Researcher: The target is a leucine-rich repeat domain protein from Rhabditida: MYSLEYLDLRNNAIETVESVYPLGSLPCLEALYLKGNPVRKVVEYRTRLLEAFGERNWEVRLDGKAPDDRERDTVRLRLALRRAREEKEEKERKRREKIEEKIRRCY

The starting nanobody, numbered sequentially, is: QVQLVESGGGLVQPGGRLRLSCAASGFTDEIIELQWYRQSPGTERELVAAILTSGDFADYGDSVKGRFTISRDNAKTTVYLEMNSLKPEDTATYYCSADADYPLYWGRGTQVTVSS

Predicted structure:
Amino acid sequence: MYSLEYLDLRNNAIETVESVYPLGSLPCLEALYLKGNPVRKVVEYRTRLLEAFGERNWEVRLDGKAPDDRERDTVRLRLALRRAREEKEEKERKRREKIEEKIRRCY
Amino acid sequence: QVQLVESGGGLVQPGGRLRLSCAASGFTDEIIELQWYRQSPGTERELVAAILTSGDFADYGDSVKGRFTISRDNAKTTVYLEMNSLKPEDTATYYCSADADYPLYWGRGTQVTVSS
């Protein structure tokens, strides 16, 4: 599946962005079709799904449409917030590991 | 139930300022981000500002950077949008939004009109 460039899921019963969010980890996917699914009625479904593709979100066409400038700015902003959150979580994990290592070594 | 209630909208002249508030209630421990979107008739919603619920990081859309400031109170139940140097282009319905790592929750919106 890692080489997949094109995926047609039209006319199915997909209701949530969460259920298709894992498609963002496919490194070569560039064309995704979702027309005829309930998920297209979710507010901001395009930008929320494009967020799943990370830095390559500009490379993905959803139902034949590339992200426009507004969508790209929204995805950039959401990714910035996600990166900041992940950075904080990583620092806290490393801090706890350092404390636990000292406890094992010294106590 | 998560509930988001916006307030503080109104009519203001160009160059003016407003402060929007959003009271969040319900399962706030699950919410990881609070956001402000806006929408003018005939357009798609635009994300204008977002803040982590920790309060450590905020960022802004290009069109409002330097003019708008998002913040939270210490009780973490209210999020604010301070809007300065308002322009007619800022006229929109402003929506508060909360991200609980999925789904995204929405308020009903508050109207901001910038006109002479």

Modeller: All structures and binding outcomes here are computed, not measured.

Researcher: What does the nanobody mutant with F57->V and Y102->S do?

Modeller: Predicted binding is far weaker. Originally, F57 in CDR2 lies against the target's A80, L81 and A84, and Y102 in CDR3 against its V17, E18 and R48. With both rings gone, no reliable complex emerges, and neither replacement can be singled out.

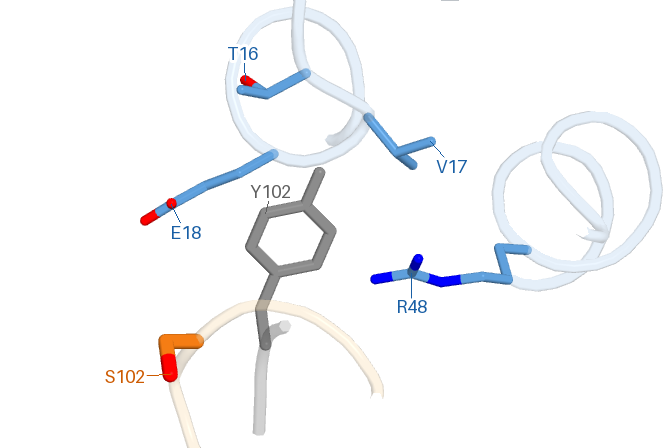
Y102->S overlaid on the earlier pose near T16, V17, E18 and R48, with the old side chain gray, the new orange and target residues blue. These views use one predicted model apiece and draw its polar contacts as dashes; the discussion ignores those that don't recur across predictions.

Researcher: And L52->P with Y102->R?

Modeller: This underperforms badly in silico, again without a trustworthy pose. L52 in CDR2 normally covers the target's L81, A84 and R85. Proline could distort that loop, or arginine could be repelled by the target's R48.

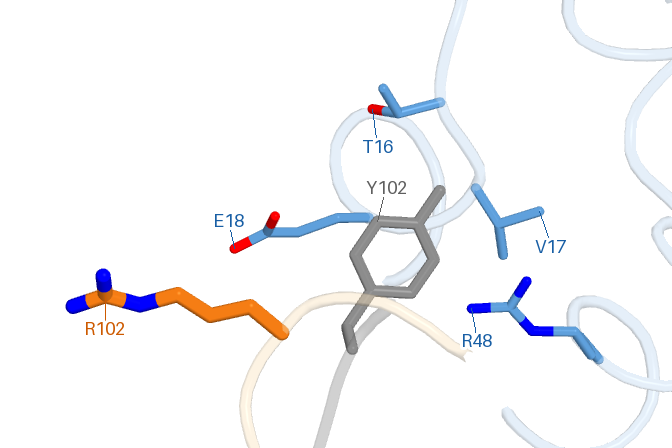
Y102->R overlaid on the earlier pose near the target's T16, V17, E18 and R48.

Researcher: What about L52->W alone?

Modeller: It is computed to be highly unfavorable, and the binder's placement becomes uncertain. Tryptophan is hydrophobic too, but may be too bulky for leucine's place against the target helix.

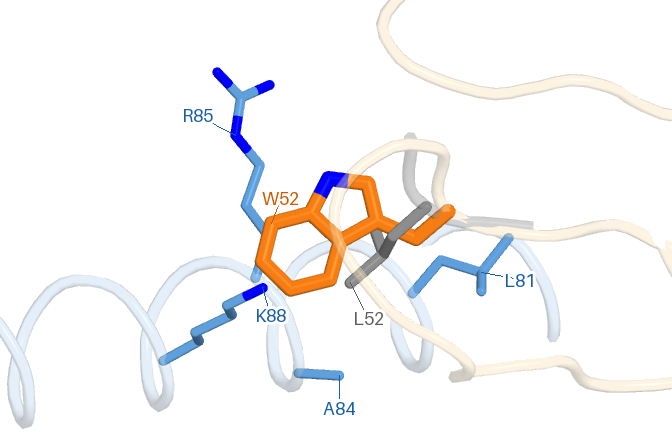
L52->W beside the target's L81, A84, R85 and K88.

Researcher: How does D59->Y fare?

Modeller: Predicted binding is sharply reduced, with no dependable pose. D59 in CDR2 forms a salt bridge with the target's R76. Tyrosine removes the charge and adds bulk, either of which could matter.

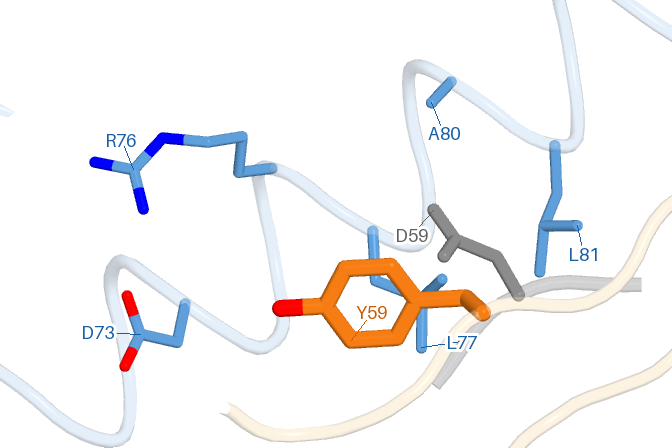
D59->Y among the target's D73, R76, L77, A80 and L81.

Researcher: And I32->K, in CDR1?

Modeller: Predicted binding is stronger, and this becomes the template, the design that subsequent replacements build on. Both side chains rest against the target's R85, while the binder's L104 loses contact with the target's R48. The contacts don't explain the gain.

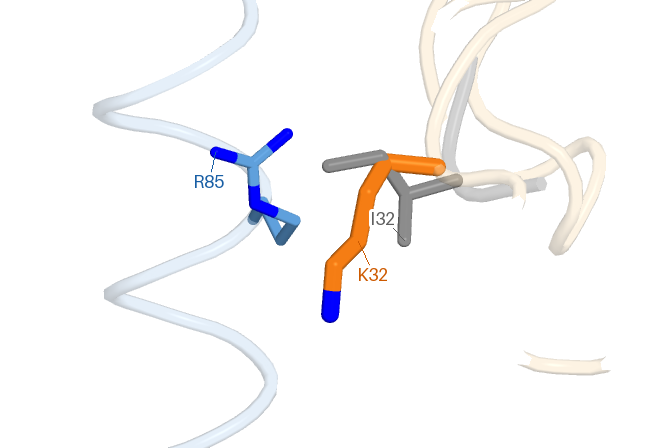
I32->K next to the target's R85.

Researcher: What happens with F57->L?

Modeller: It underperforms the template by a wide margin in silico. Leucine keeps the target's L81 but loses A80 and A84. The binder's A50 also leaves L81 and its L52 leaves A84, although D59 now reaches L81. The broad ring probably holds this hydrophobic cluster together.

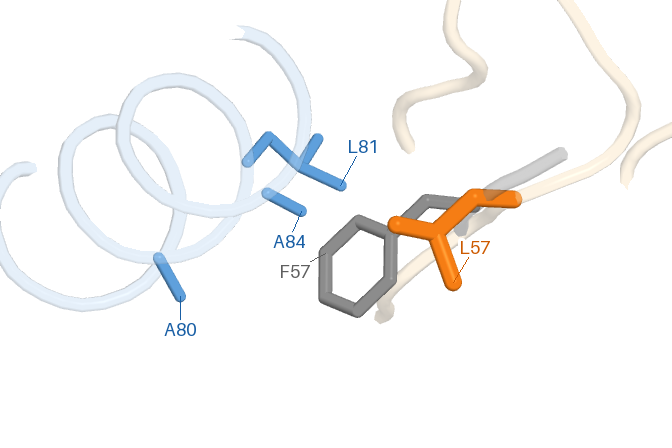
F57->L facing the target's A80, L81 and A84.

Researcher: What about Y102->F?

Modeller: It outperforms in silico and becomes the template. Either ring sits against the target's V17, E18 and Y21, so the hydroxyl appears dispensable. Elsewhere, the binder's Y37 gains a hydrogen bond to the target's R78 and its L104 regains R48, while its E44 loses a salt bridge to R70. The benefit may be partly indirect.

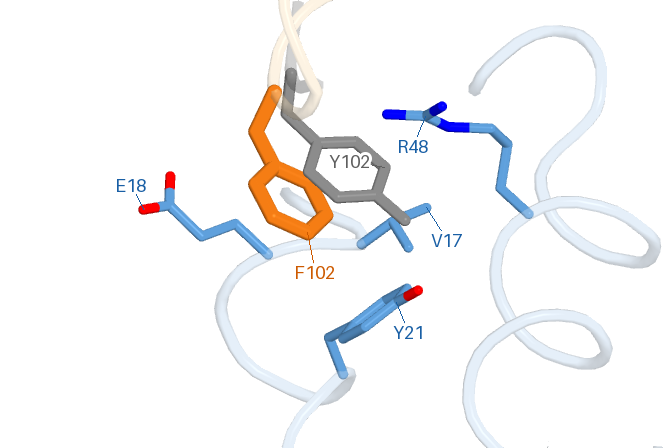
Y102->F with the target's V17, E18, Y21 and R48.

Researcher: And S54->E, in CDR2?

Modeller: Predicted binding is essentially unchanged, so the template stays. Like serine, glutamate touches the target's K88, but the binder's D56 loses its salt bridge to that lysine. The extra acid brings no evident benefit.

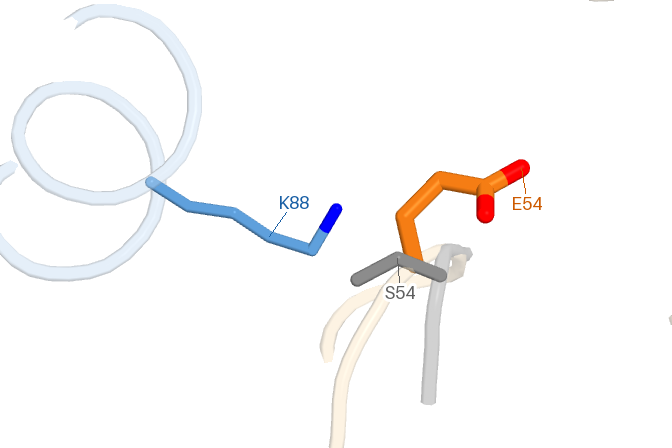
S54->E beside the target's K88.

Researcher: How do Q35->L and L104->F do together?

Modeller: Predicted binding is improved, and both enter the template. Position 35 in CDR1 only grazes the target's R78, before and after. In CDR3, F104 takes over leucine's contact with the target's R48, where a ring can lie flat against arginine. The binder's E33 gains a salt bridge to R78, while hydrogen bonds from its Y37 and D101 disappear. Neither replacement can take sole credit.

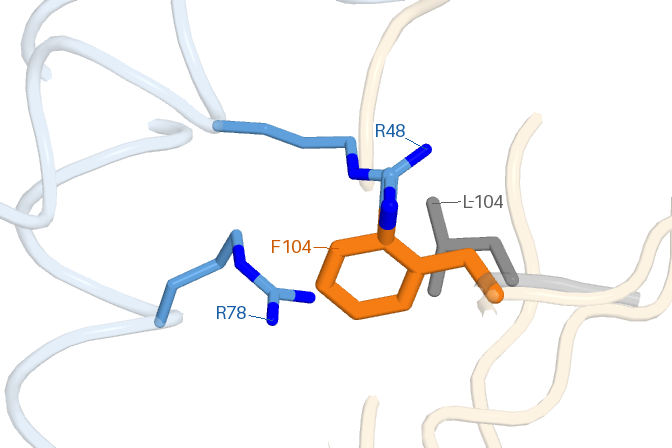
L104->F with the target's R48 and R78.

Researcher: What about L35->V with L52->R?

Modeller: The pair is computed to be strongly unfavorable. V35 brushes the target's L81 instead of R78. R52 keeps leucine's neighbors but brings positive charge beside the target's R85, a plausible cost. The binder's K32 also loses R85, and its E33 switches from R78 to R85, so the cause isn't isolated.

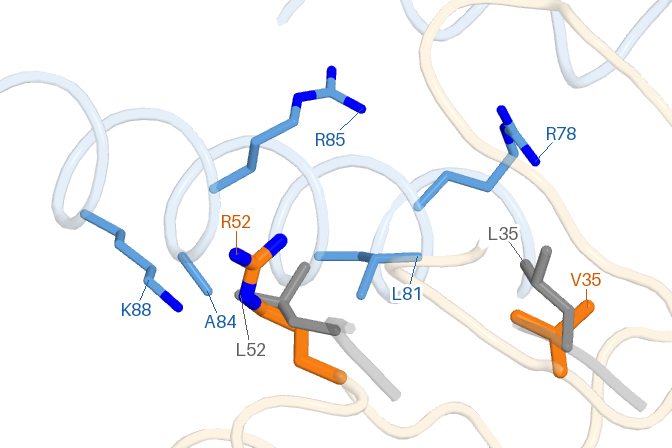
L52->R and L35->V near the target's R78, L81, A84, R85 and K88.

Researcher: And A50->E?

Modeller: Predicted binding is much weaker, and no convincing complex forms. This CDR2 alanine sits against the target's L81. Glutamate would probably force a larger, charged group into a tight hydrophobic spot.

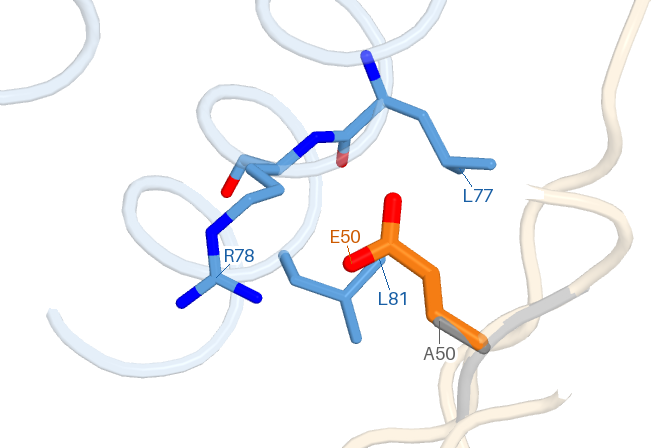
A50->E overlaid on the earlier pose near the target's L77, R78 and L81.

Researcher: What does D101->I do in CDR3?

Modeller: Predicted binding barely moves, and aspartate stays. Its salt bridge to the target's R85 gives way to glancing contacts with R48 and R85. The binder's E33 shifts its bridge from R78 to R85, perhaps compensating.

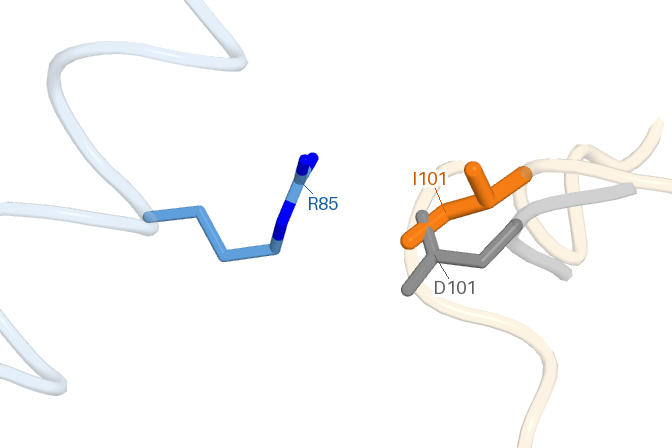
D101->I near the target's R85.

Researcher: How about E33->W, in CDR1?

Modeller: It underperforms in silico. Tryptophan keeps contact with the target's L81 and adds R82, but gives up the salt bridge to R78. The binder's W106 also loses the target's E44.

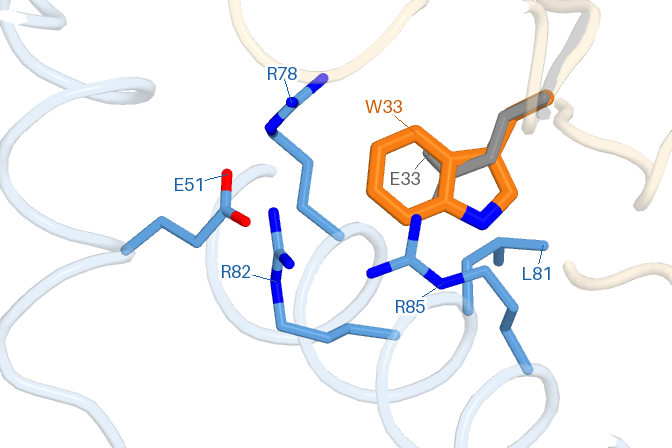
E33->W among the target's E51, R78, L81, R82 and R85.

Researcher: And E33->Y?

Modeller: It is computed to be about neutral and isn't kept. Tyrosine also gives up the bridge to the target's R78, lying against L81 and R85. That bridge therefore seems replaceable, and tryptophan's trouble may be its size or shape.

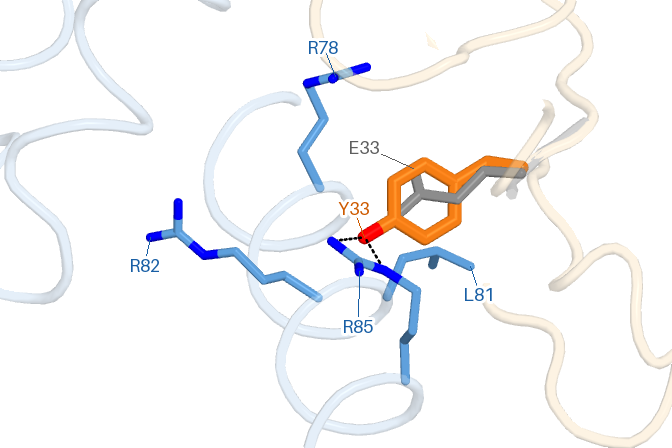
E33->Y among the target's R78, L81, R82 and R85.

Researcher: What about reversing a charge with D101->K?

Modeller: Predicted binding is about the same, so the template stands. The bridge to the target's R85 goes, the binder's backbone here hydrogen-bonds to the target's R48, and its D56 gains contact with K88. This position appears tolerant of charge.

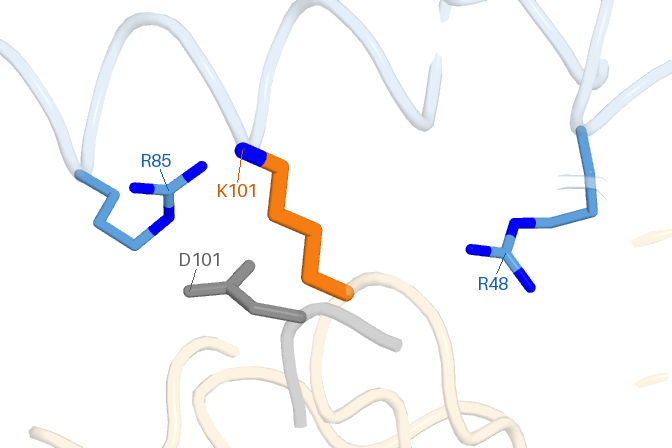
D101->K with the target's R48 and R85.

Researcher: And L35->K?

Modeller: Predicted binding is reduced. Where leucine hardly touches the target's R78, lysine puts a like charge close to it, and the binder's E33 loses its bridge to that arginine. Repulsion is a likely reason.

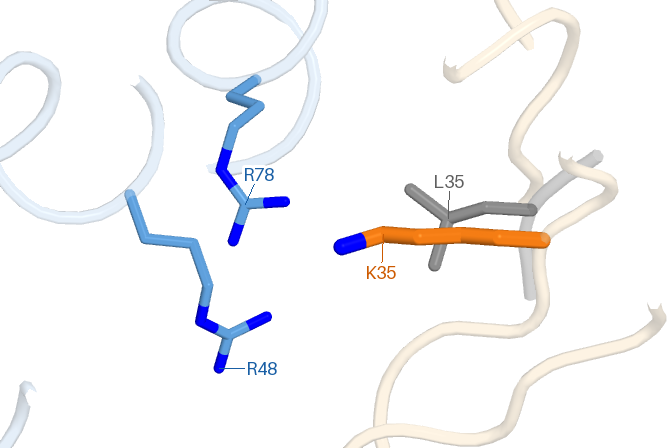
L35->K near the target's R48 and R78.

Researcher: What does F57->L do alongside D101->G?

Modeller: The combination is computed to be unfavorable. L57 again loses the target's A80 and A84. G101 trades the bridge to the target's R85 for a backbone hydrogen bond to R48, and the binder's F102 loses V17. Given the earlier F57->L result, the missing ring is the likelier cause.

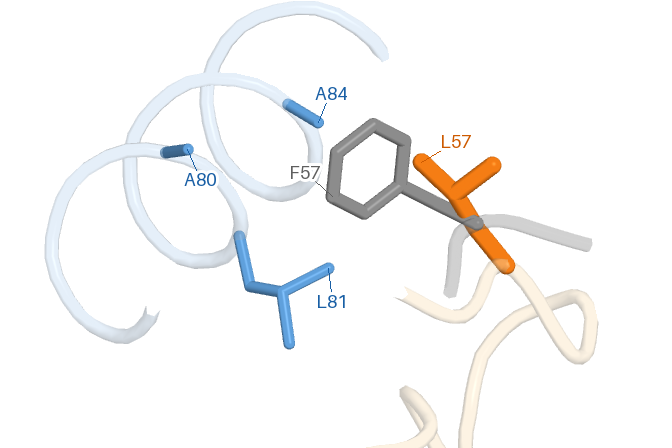
F57->L beside the target's A80, L81 and A84.

Researcher: And L52->I?

Modeller: Predicted binding is effectively unchanged, and leucine stays. Isoleucine covers the same target residues, L81, A84 and R85, while the binder's E33 adds a bridge to R85. Similar size and hydrophobicity probably explain the tolerance.

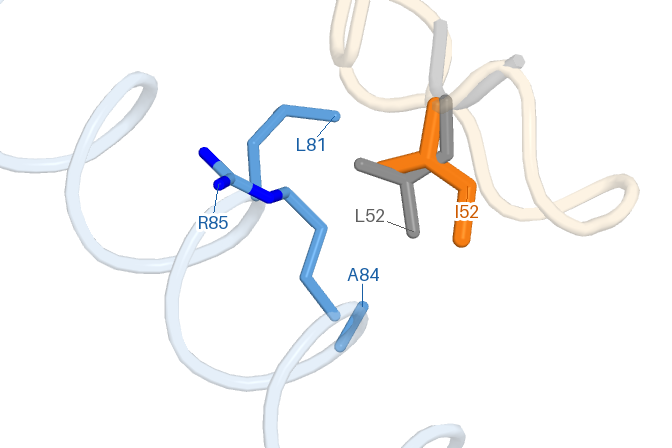
L52->I against the target's L81, A84 and R85.

Researcher: Which design comes out best overall?

Modeller: The one carrying I32->K, Q35->L, Y102->F and L104->F. Its predicted binding is far stronger than the starting nanobody's, and its interface is modelled with confidence.

Its sequence is: QVQLVESGGGLVQPGGRLRLSCAASGFTDEIKELLWYRQSPGTERELVAAILTSGDFADYGDSVKGRFTISRDNAKTTVYLEMNSLKPEDTATYYCSADADFPFYWGRGTQVTVSS

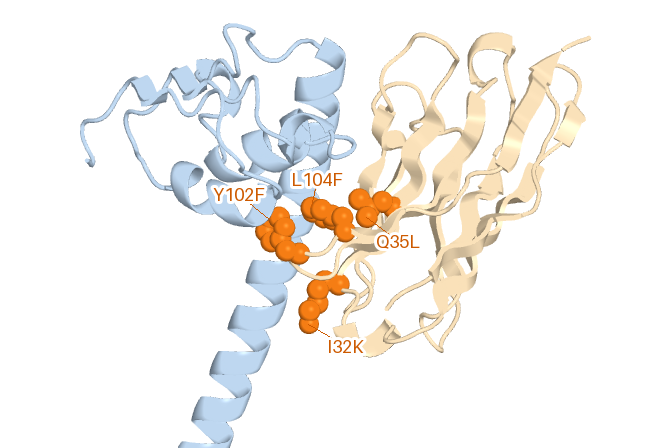
The final complex, with the target pale blue, the binder pale orange and changed side chains as orange spheres.

Researcher: What does this target want from a binder?

Modeller: The predictions favor close hydrophobic cover of the target helix around A80, L81 and A84: a small residue at binder position 50, leucine or isoleucine at 52, and phenylalanine at 57. They favor keeping D59 opposite the target's R76, and F102 against its V17, E18 and Y21. K32 helps for unclear reasons, and F104 against the target's R48 is supported only together with L35.

Binder positions 54 and 101 look more permissive, and 33 accepts glutamate or tyrosine, so not every salt bridge is essential. The predictions argue against tryptophan at 33 or 52, glutamate at 50, a smaller side chain at 57, tyrosine at 59, and positive charge at 35 beside the target's R78.